Mutations in a minibinder directed at a Knr4/Smi1-like protein

The target is a Knr4/Smi1-like domain-containing protein from Pseudomonadota.

Target sequence: MKNSISDLINKNILDGSEVVISGEVNKEFVKKAESMLGVSFPPSYSSFIEKFGSIEIDNRSFAGLFENEVGQDGDVVSFTLFQREDVGLPNKYIALDFQDGDYLLCIDTSIVNNENEYPVVLVNPDSLESHKVNDSFYDYITEYLDA

Starting binder sequence: EEPARVRLIGFMTVRDRDGERVRVRRFLVEQDGVRVEVLIPVAMADVDEPRLRLLRIDGELHVEITDRDGNVVVVPADRTVDVRGQLYGARIVR

In silico complex, binder last:
Amino acid sequence: MKNSISDLINKNILDGSEVVISGEVNKEFVKKAESMLGVSFPPSYSSFIEKFGSIEIDNRSFAGLFENEVGQDGDVVSFTLFQREDVGLPNKYIALDFQDGDYLLCIDTSIVNNENEYPVVLVNPDSLESHKVNDSFYDYITEYLDA
Amino acid sequence: EEPARVRLIGFMTVRDRDGERVRVRRFLVEQDGVRVEVLIPVAMADVDEPRLRLLRIDGELHVEITDRDGNVVVVPADRTVDVRGQLYGARIVR
Repeated sequence: MKNSISDLINKNILDGSEVVISGEVNKEFVKKAESMLGVSFPPSYSSFIEKFGSIEIDNRSFAGLFENEVGQDGDVVSFTLFQREDVGLPNKYIALDFQDGDYLLCIDTSIVNNENEYPVVLVNPDSLESHKVNDSFYDYITEYLDA
Repeated sequence: EEPARVRLIGFMTVRDRDGERVRVRRFLVEQDGVRVEVLIPVAMADVDEPRLRLLRIDGELHVEITDRDGNVVVVPADRTVDVRGQLYGARIVR
């Protein structure tokens, strides 16, 4: 059995984590979110939103979309735009989570690989320096859920 | 003396007194070397970011929450309270 995100979510639920899944989102709303942020979403992140919307697990969240709406408070569009204004986050980043207020977890859309995936990075909100933690959103979320 | 540093760090779903799922905004407040996570109802924050700071009342740490209209809610930094039907939470973090 390959380690799908769904399988890993089920593992976390069985391990006692509280998981909240927002639900499926139509592709057209993912494209609207891309347009509003002025970036392209990598395939793994687009697929994640289409299938799950967004996920909360215990105290962590993976920002996405809520239902078939864009710009709702707390979705990836509103969260990214807020961080652009609040900490000066460069427009090339999609903000997913603010890890305990220390680092912004982001997808860096300025760097693309052969499969149109972008690296996942941690961005210091004060210096705006970043360092890569995974080659793709899929690698990041599956490693996080499998930990 | 230092002003609080406040950051919106995310959202989460919690259950209110009636067992209904409600969304809260998660803020991290840093002041005077102390870090407190504060949970504020999304319904109360449909406008600009609330003003947050830490204060001591009779030696006990509290969070002062001021909305855009100047209404103030004060919650202990270590528990969840219901204030006028809205659920507020706070806990000291490392």

All structures and effects described here come from a prediction model, not from measurement, and real binding may differ.

Consider A45R, at a binder loop position with no lasting target contact. Relative to the starting sequence, predicted affinity is neither raised nor lowered. R45 also fails to engage the target, while the binder's V42 settles against the target's D73 and its R25 loses a salt bridge to that residue. The start remains the parent sequence, on which mutants are built until one surpasses it.

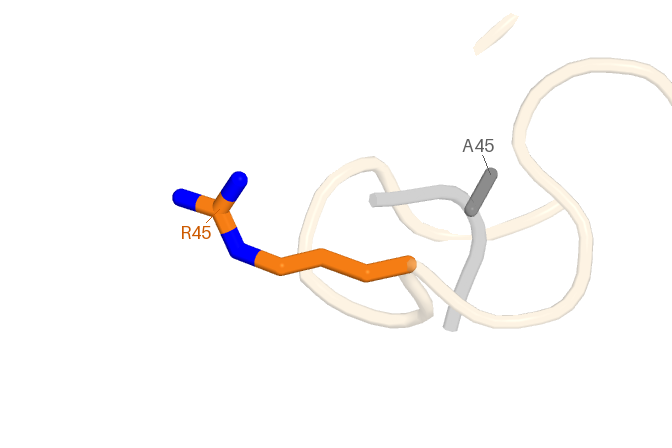
A45R, with the old side chain in gray and the new in orange; target residues, blue in these views, are too distant to appear. Dashes in these pictures mark polar contacts in a single prediction; the discussion ignores those that don't recur across predictions.

R91K shortens a strand arginine that grazes the target's N59. Under this mutation, modelled binding is essentially unaffected. K91 makes no persistent contact, and the binder's T13 now meets the target's V20. The touch on N59 seems dispensable.

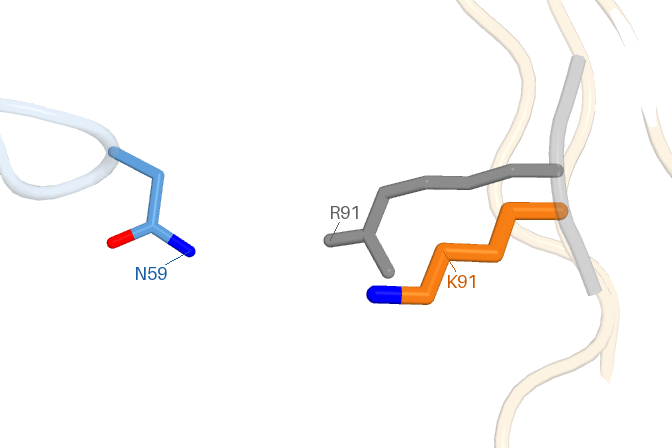
R91K with the target's N59.

The next mutant combines G10A, at a first-strand glycine just touching the target's F79, with R94N, at the unengaged C-terminus. From what the model says, the pair likely has no effect on binding. A10 brushes the target's S61 and F79, and the binder's I9 gains a backbone hydrogen bond with the target's F98. The added methyl group seems tolerated, but neither mutation is kept.

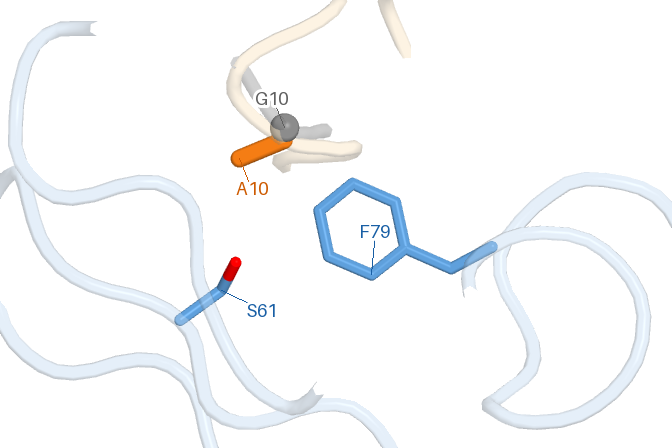
G10A with the target's S61 and F79.

T13V alters a threonine that hydrogen-bonds to the target's E56 through both backbone and side chain, and R79E reverses a charge outside the interface. Together they appear detrimental to predicted binding. V13 rests against the target's V20, but the bonds to E56 disappear. Valine has threonine's shape without its hydroxyl, a plausible cause, although the added negative charge may also be unwelcome to this acidic target.

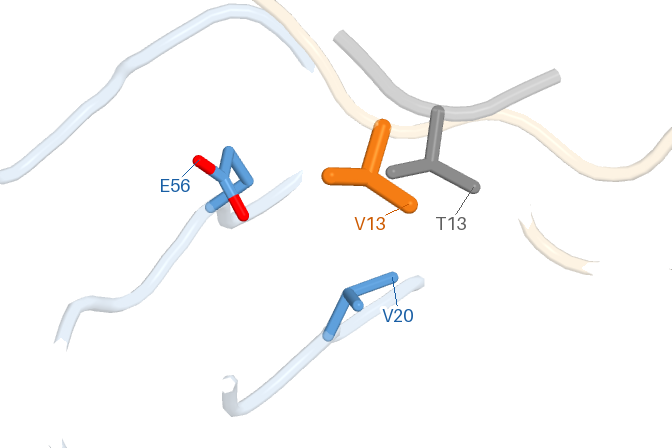
T13V with the target's V20 and E56.

L8Y replaces a leucine lying against the target's F82, and D48H a loop aspartate with no stable contact. With this pair, computed binding improves. Y8 and H48 both sit against F82, while the binder's F11 reaches the target's F66 and T13 meets V20. Two rings may cover F82 better, and removing an aspartate may ease repulsion from the acidic helix that carries it. Both mutations enter the parent sequence, their separate contributions unknown.

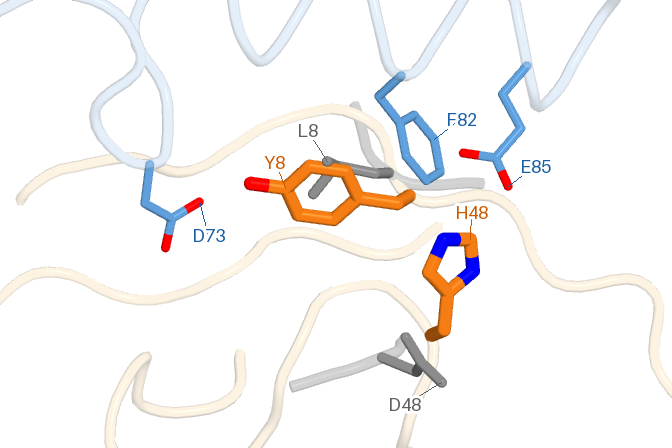
L8Y and D48H with the target's D73, F82 and E85.

Consider next M12H, at a methionine skimming the target's E56, D58 and N59, together with L61V, away from the interface. Predicted affinity stays level with that of the parent sequence. H12 hydrogen-bonds to E56, and the binder's R26 bonds to the backbone of N59. The new bonds may only repay the cost of displacing water from these polar groups.

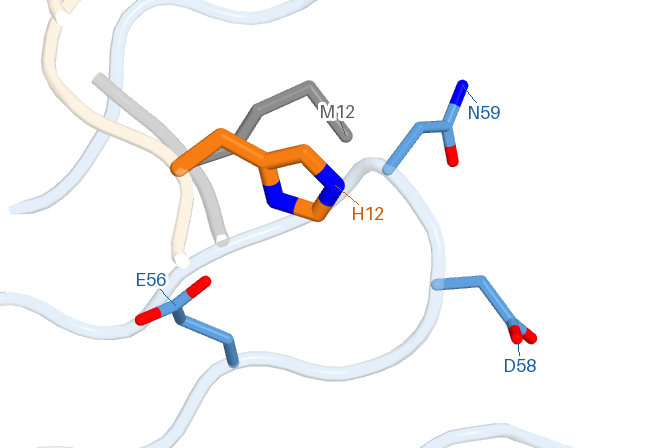
M12H with the target's E56, D58 and N59.

R21S and R26H remove two second-strand arginines, the first in slight contact with the target's V20, the second with its N59 and D97. Under these mutations, modelled binding is worse. Neither replacement holds a contact. The lost contacts are faint, so reduced positive charge may matter more, though the effect cannot be assigned to either site.

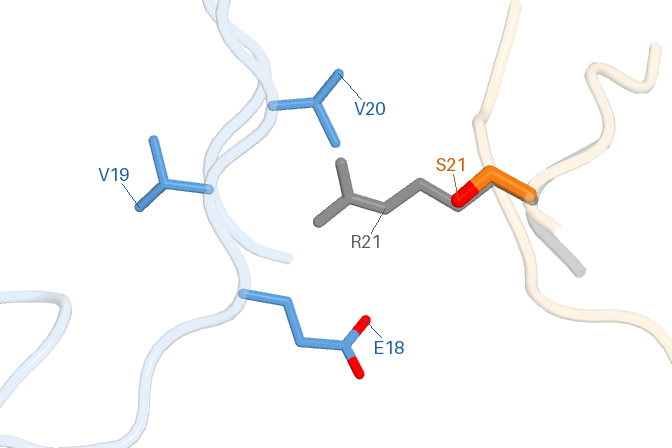
R21S with the target's E18, V19 and V20.

I9W enlarges an isoleucine resting on the target's F98, and M12Y replaces the methionine loosely touching E56, D58 and N59. From what the model says, the combination likely diminishes binding. Yet W9 spreads over the target's F98, D100 and G101 and hydrogen-bonds to the F98 backbone, while Y12 lies against D58 and bonds to its backbone. These contacts do not explain the loss; two bulky rings on one strand may fit only with strain.

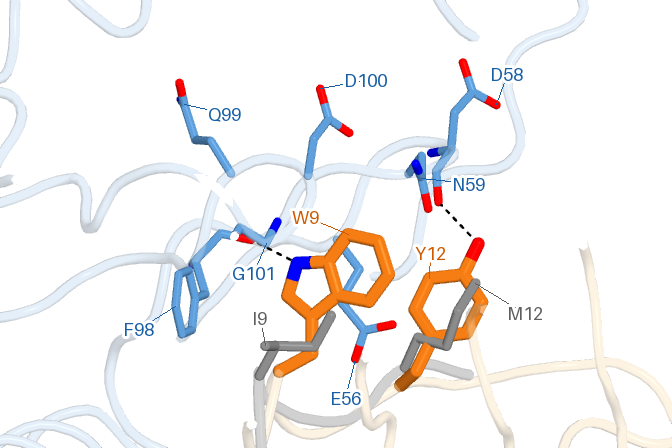
I9W and M12Y with target residues including D58, F98, D100 and G101.

V42T adds a hydroxyl to a loop residue that has no regular target contact in the parent sequence. It appears inconsequential for predicted binding. T42 only grazes the target's D73, probably too lightly to matter.

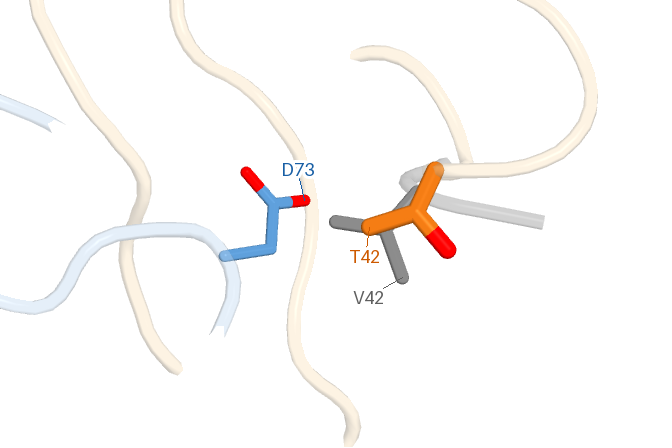
V42T with the target's D73.

Y8E replaces the tyrosine on the target's F82, and T13P the threonine that touches V20 and hydrogen-bonds to E56. With these two, computed binding suffers severely, and the model can no longer place the binder reliably. Either could be responsible: glutamate brings a charge to an aromatic patch, while proline lacks both the hydroxyl and the backbone NH and fits poorly in a strand.

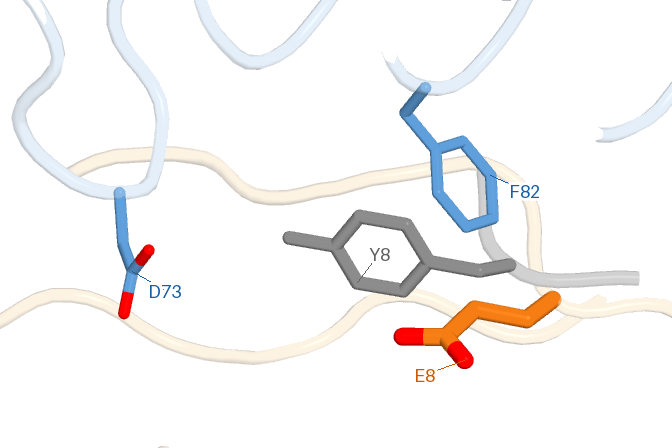
Y8E with the target's D73 and F82.

Consider I9V, which trims the residue on the target's F98, alongside R35D, at an arginine that forms a salt bridge with the target's D102 and a hydrogen bond to the D100 backbone. Predicted affinity falls below that of the parent sequence. V9 still meets F98, but D35 keeps neither interaction. Charge reversal beside an acidic loop is the likelier cause, though the smaller valine may contribute.

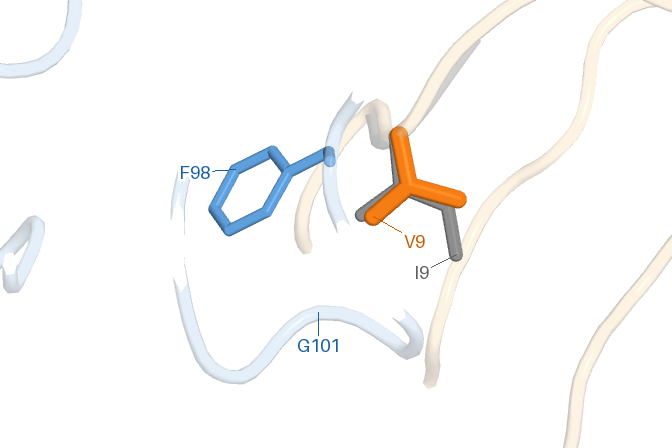
I9V with the target's F98 and G101.

F11T replaces a phenylalanine lying against the target's F66 and G74, and R68P a loop arginine outside the interface. Under this pair, modelled binding is better. T11 fits against the target's D73 and G74, and the binder's R23 gains a salt bridge with E56. A small polar residue may suit the surroundings of D73, and proline may stiffen its loop, but neither is tested alone. Both join the parent sequence.

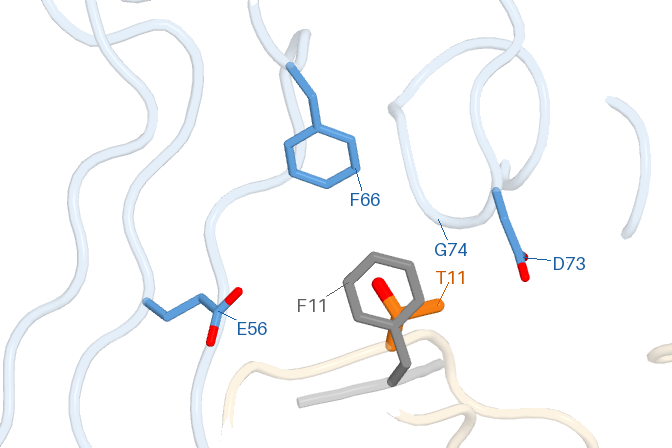
F11T with the target's E56, F66, D73 and G74.

R5K exchanges an arginine that forms a salt bridge with the target's D126. From what the model says, it likely has no effect on binding. K5 only just reaches D126. The retained charge may suffice, particularly as the binder's R7 pairs with the same aspartate.

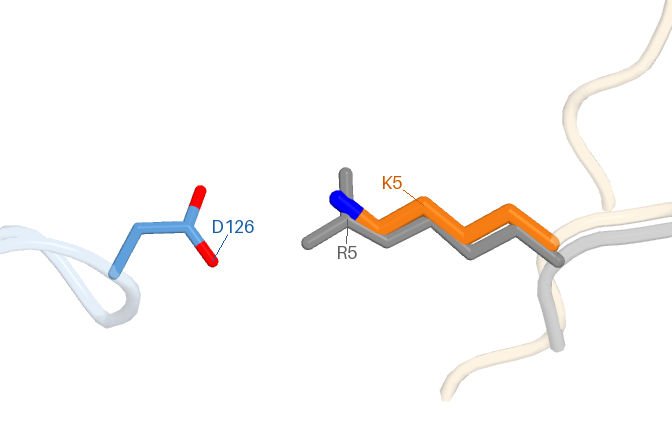
R5K with the target's D126.

R26H alters an arginine now hydrogen-bonded to the backbone of the target's N59, and L28D a leucine resting on its G101. The combination appears inconsequential for predicted binding. H26 loses the bond, D28 scarcely reaches G101, and the binder's R7 and T11 leave F98 and G74, respectively. New hydrogen bonds may compensate, running from the binder's T11 to D73, and from its R21 and R23 to the backbones of V19 and D73. The parent sequence stays as it is.

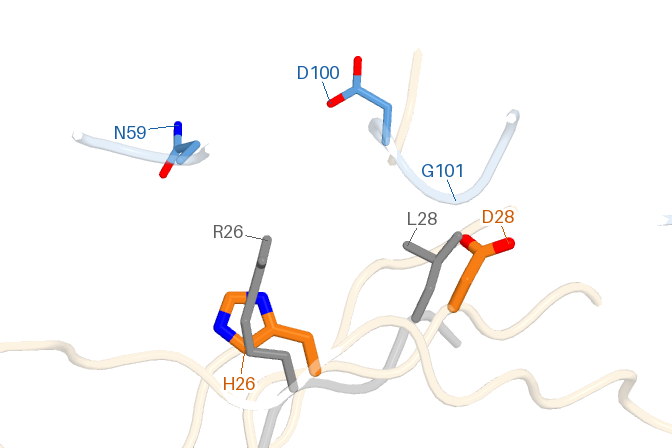
L28D and R26H with the target's N59, D100 and G101.

R26S removes the same N59-bonded arginine, with no accompanying mutation. In this case, computed binding suffers. S26 makes no contact, and the binder's T11 and R23 gain hydrogen bonds to the target's D73 but leave G74 and F66, respectively. Since the preceding mutant loses the N59 bond and a positive charge without penalty, these losses alone are an insufficient explanation. Serine may be too small to support the neighbouring side chains.

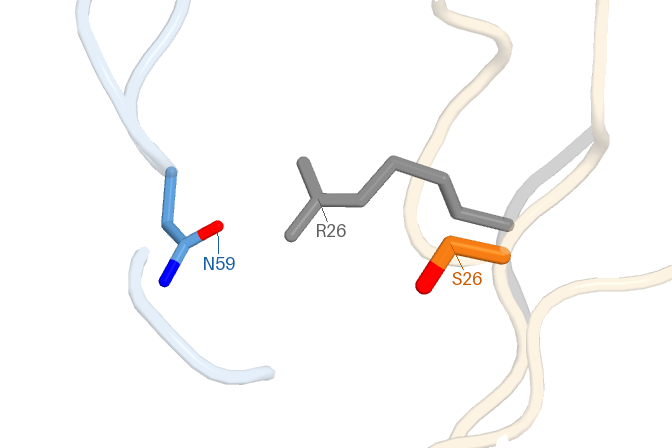
R26S with the target's N59.

Consider Y8E paired with I9N. In this parent sequence, Y8 hydrogen-bonds to the target's D73 and lies against F79 and F82, while I9 rests on F98. Predicted affinity is greatly lowered, and no dependable binding mode emerges. Both mutations put polar groups where the target presents aromatic rings. Y8E is common to both mutants that lose their placement, which implicates it without isolating it.

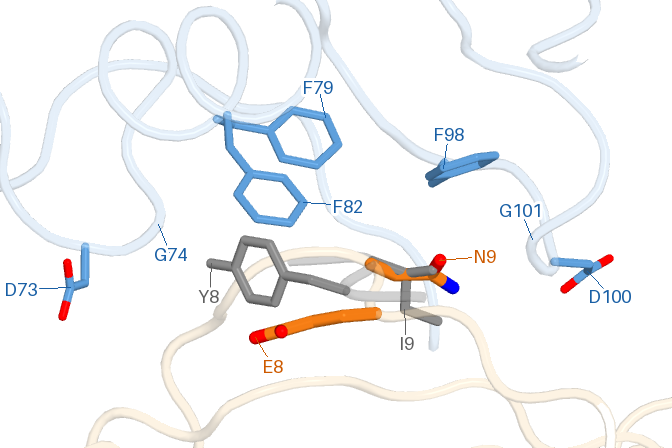
Y8E and I9N with target residues including D73, F79, F82 and F98.

M44F changes a loop methionine with no sustained target contact. Under this mutation, modelled binding is better, and it is retained. F44 does not engage the target either. The binder's T11 leaves G74 and hydrogen-bonds to D73, while R21 and R23 bond to the backbones of the target's V19 and D73. These shifts also occur in mutants that bring no gain, so the contacts leave the result unexplained; the ring may stabilize the binder itself.

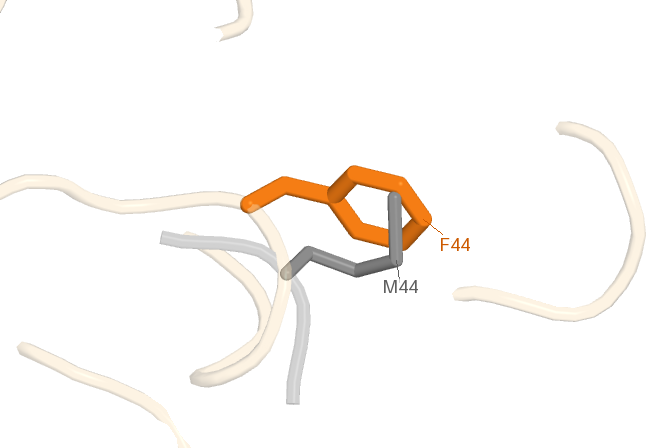
M44F, with no target residue near enough to be drawn.

This mutant is the best design overall. It carries L8Y, F11T, M44F, D48H and R68P, has a confidently modelled interface, and is predicted to bind far better than the starting sequence.

Final binder sequence: EEPARVRYIGTMTVRDRDGERVRVRRFLVEQDGVRVEVLIPVAFADVHEPRLRLLRIDGELHVEITDPDGNVVVVPADRTVDVRGQLYGARIVR

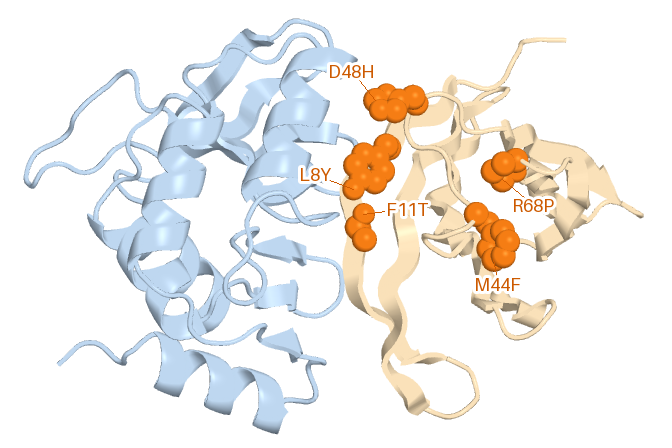
The final complex, with the target in pale blue, the binder in pale orange and side chains that differ from the start as orange spheres.

The predictions favor a binder whose first strand covers the target's aromatic residues and whose arginines meet the surrounding acids. On the binder, they favor an aromatic residue at position 8 against the target's F79 and F82, supported by V47 and H48, and a medium-sized hydrophobic residue at 9 against F98. Threonines at 11 and 13 supply hydrogen bonds to the target's D73 and E56, and phenylalanine at 44 seems to help indirectly. In the final model, the binder's R5 and R7 pair with the target's D126, R15 and R21 with E18, R23 with E56, R25 with D73, and R35 with D102; lysine also serves at position 5.

The predictions disfavor serine at binder position 26. With less certainty, because the mutations come in pairs, they disfavor acidic residues at 8 and 35, asparagine at 9, valine or proline at 13, bulky rings at both 9 and 12, and the joint loss of R21 and R26. Additional contacts alone are no assurance of better predicted binding.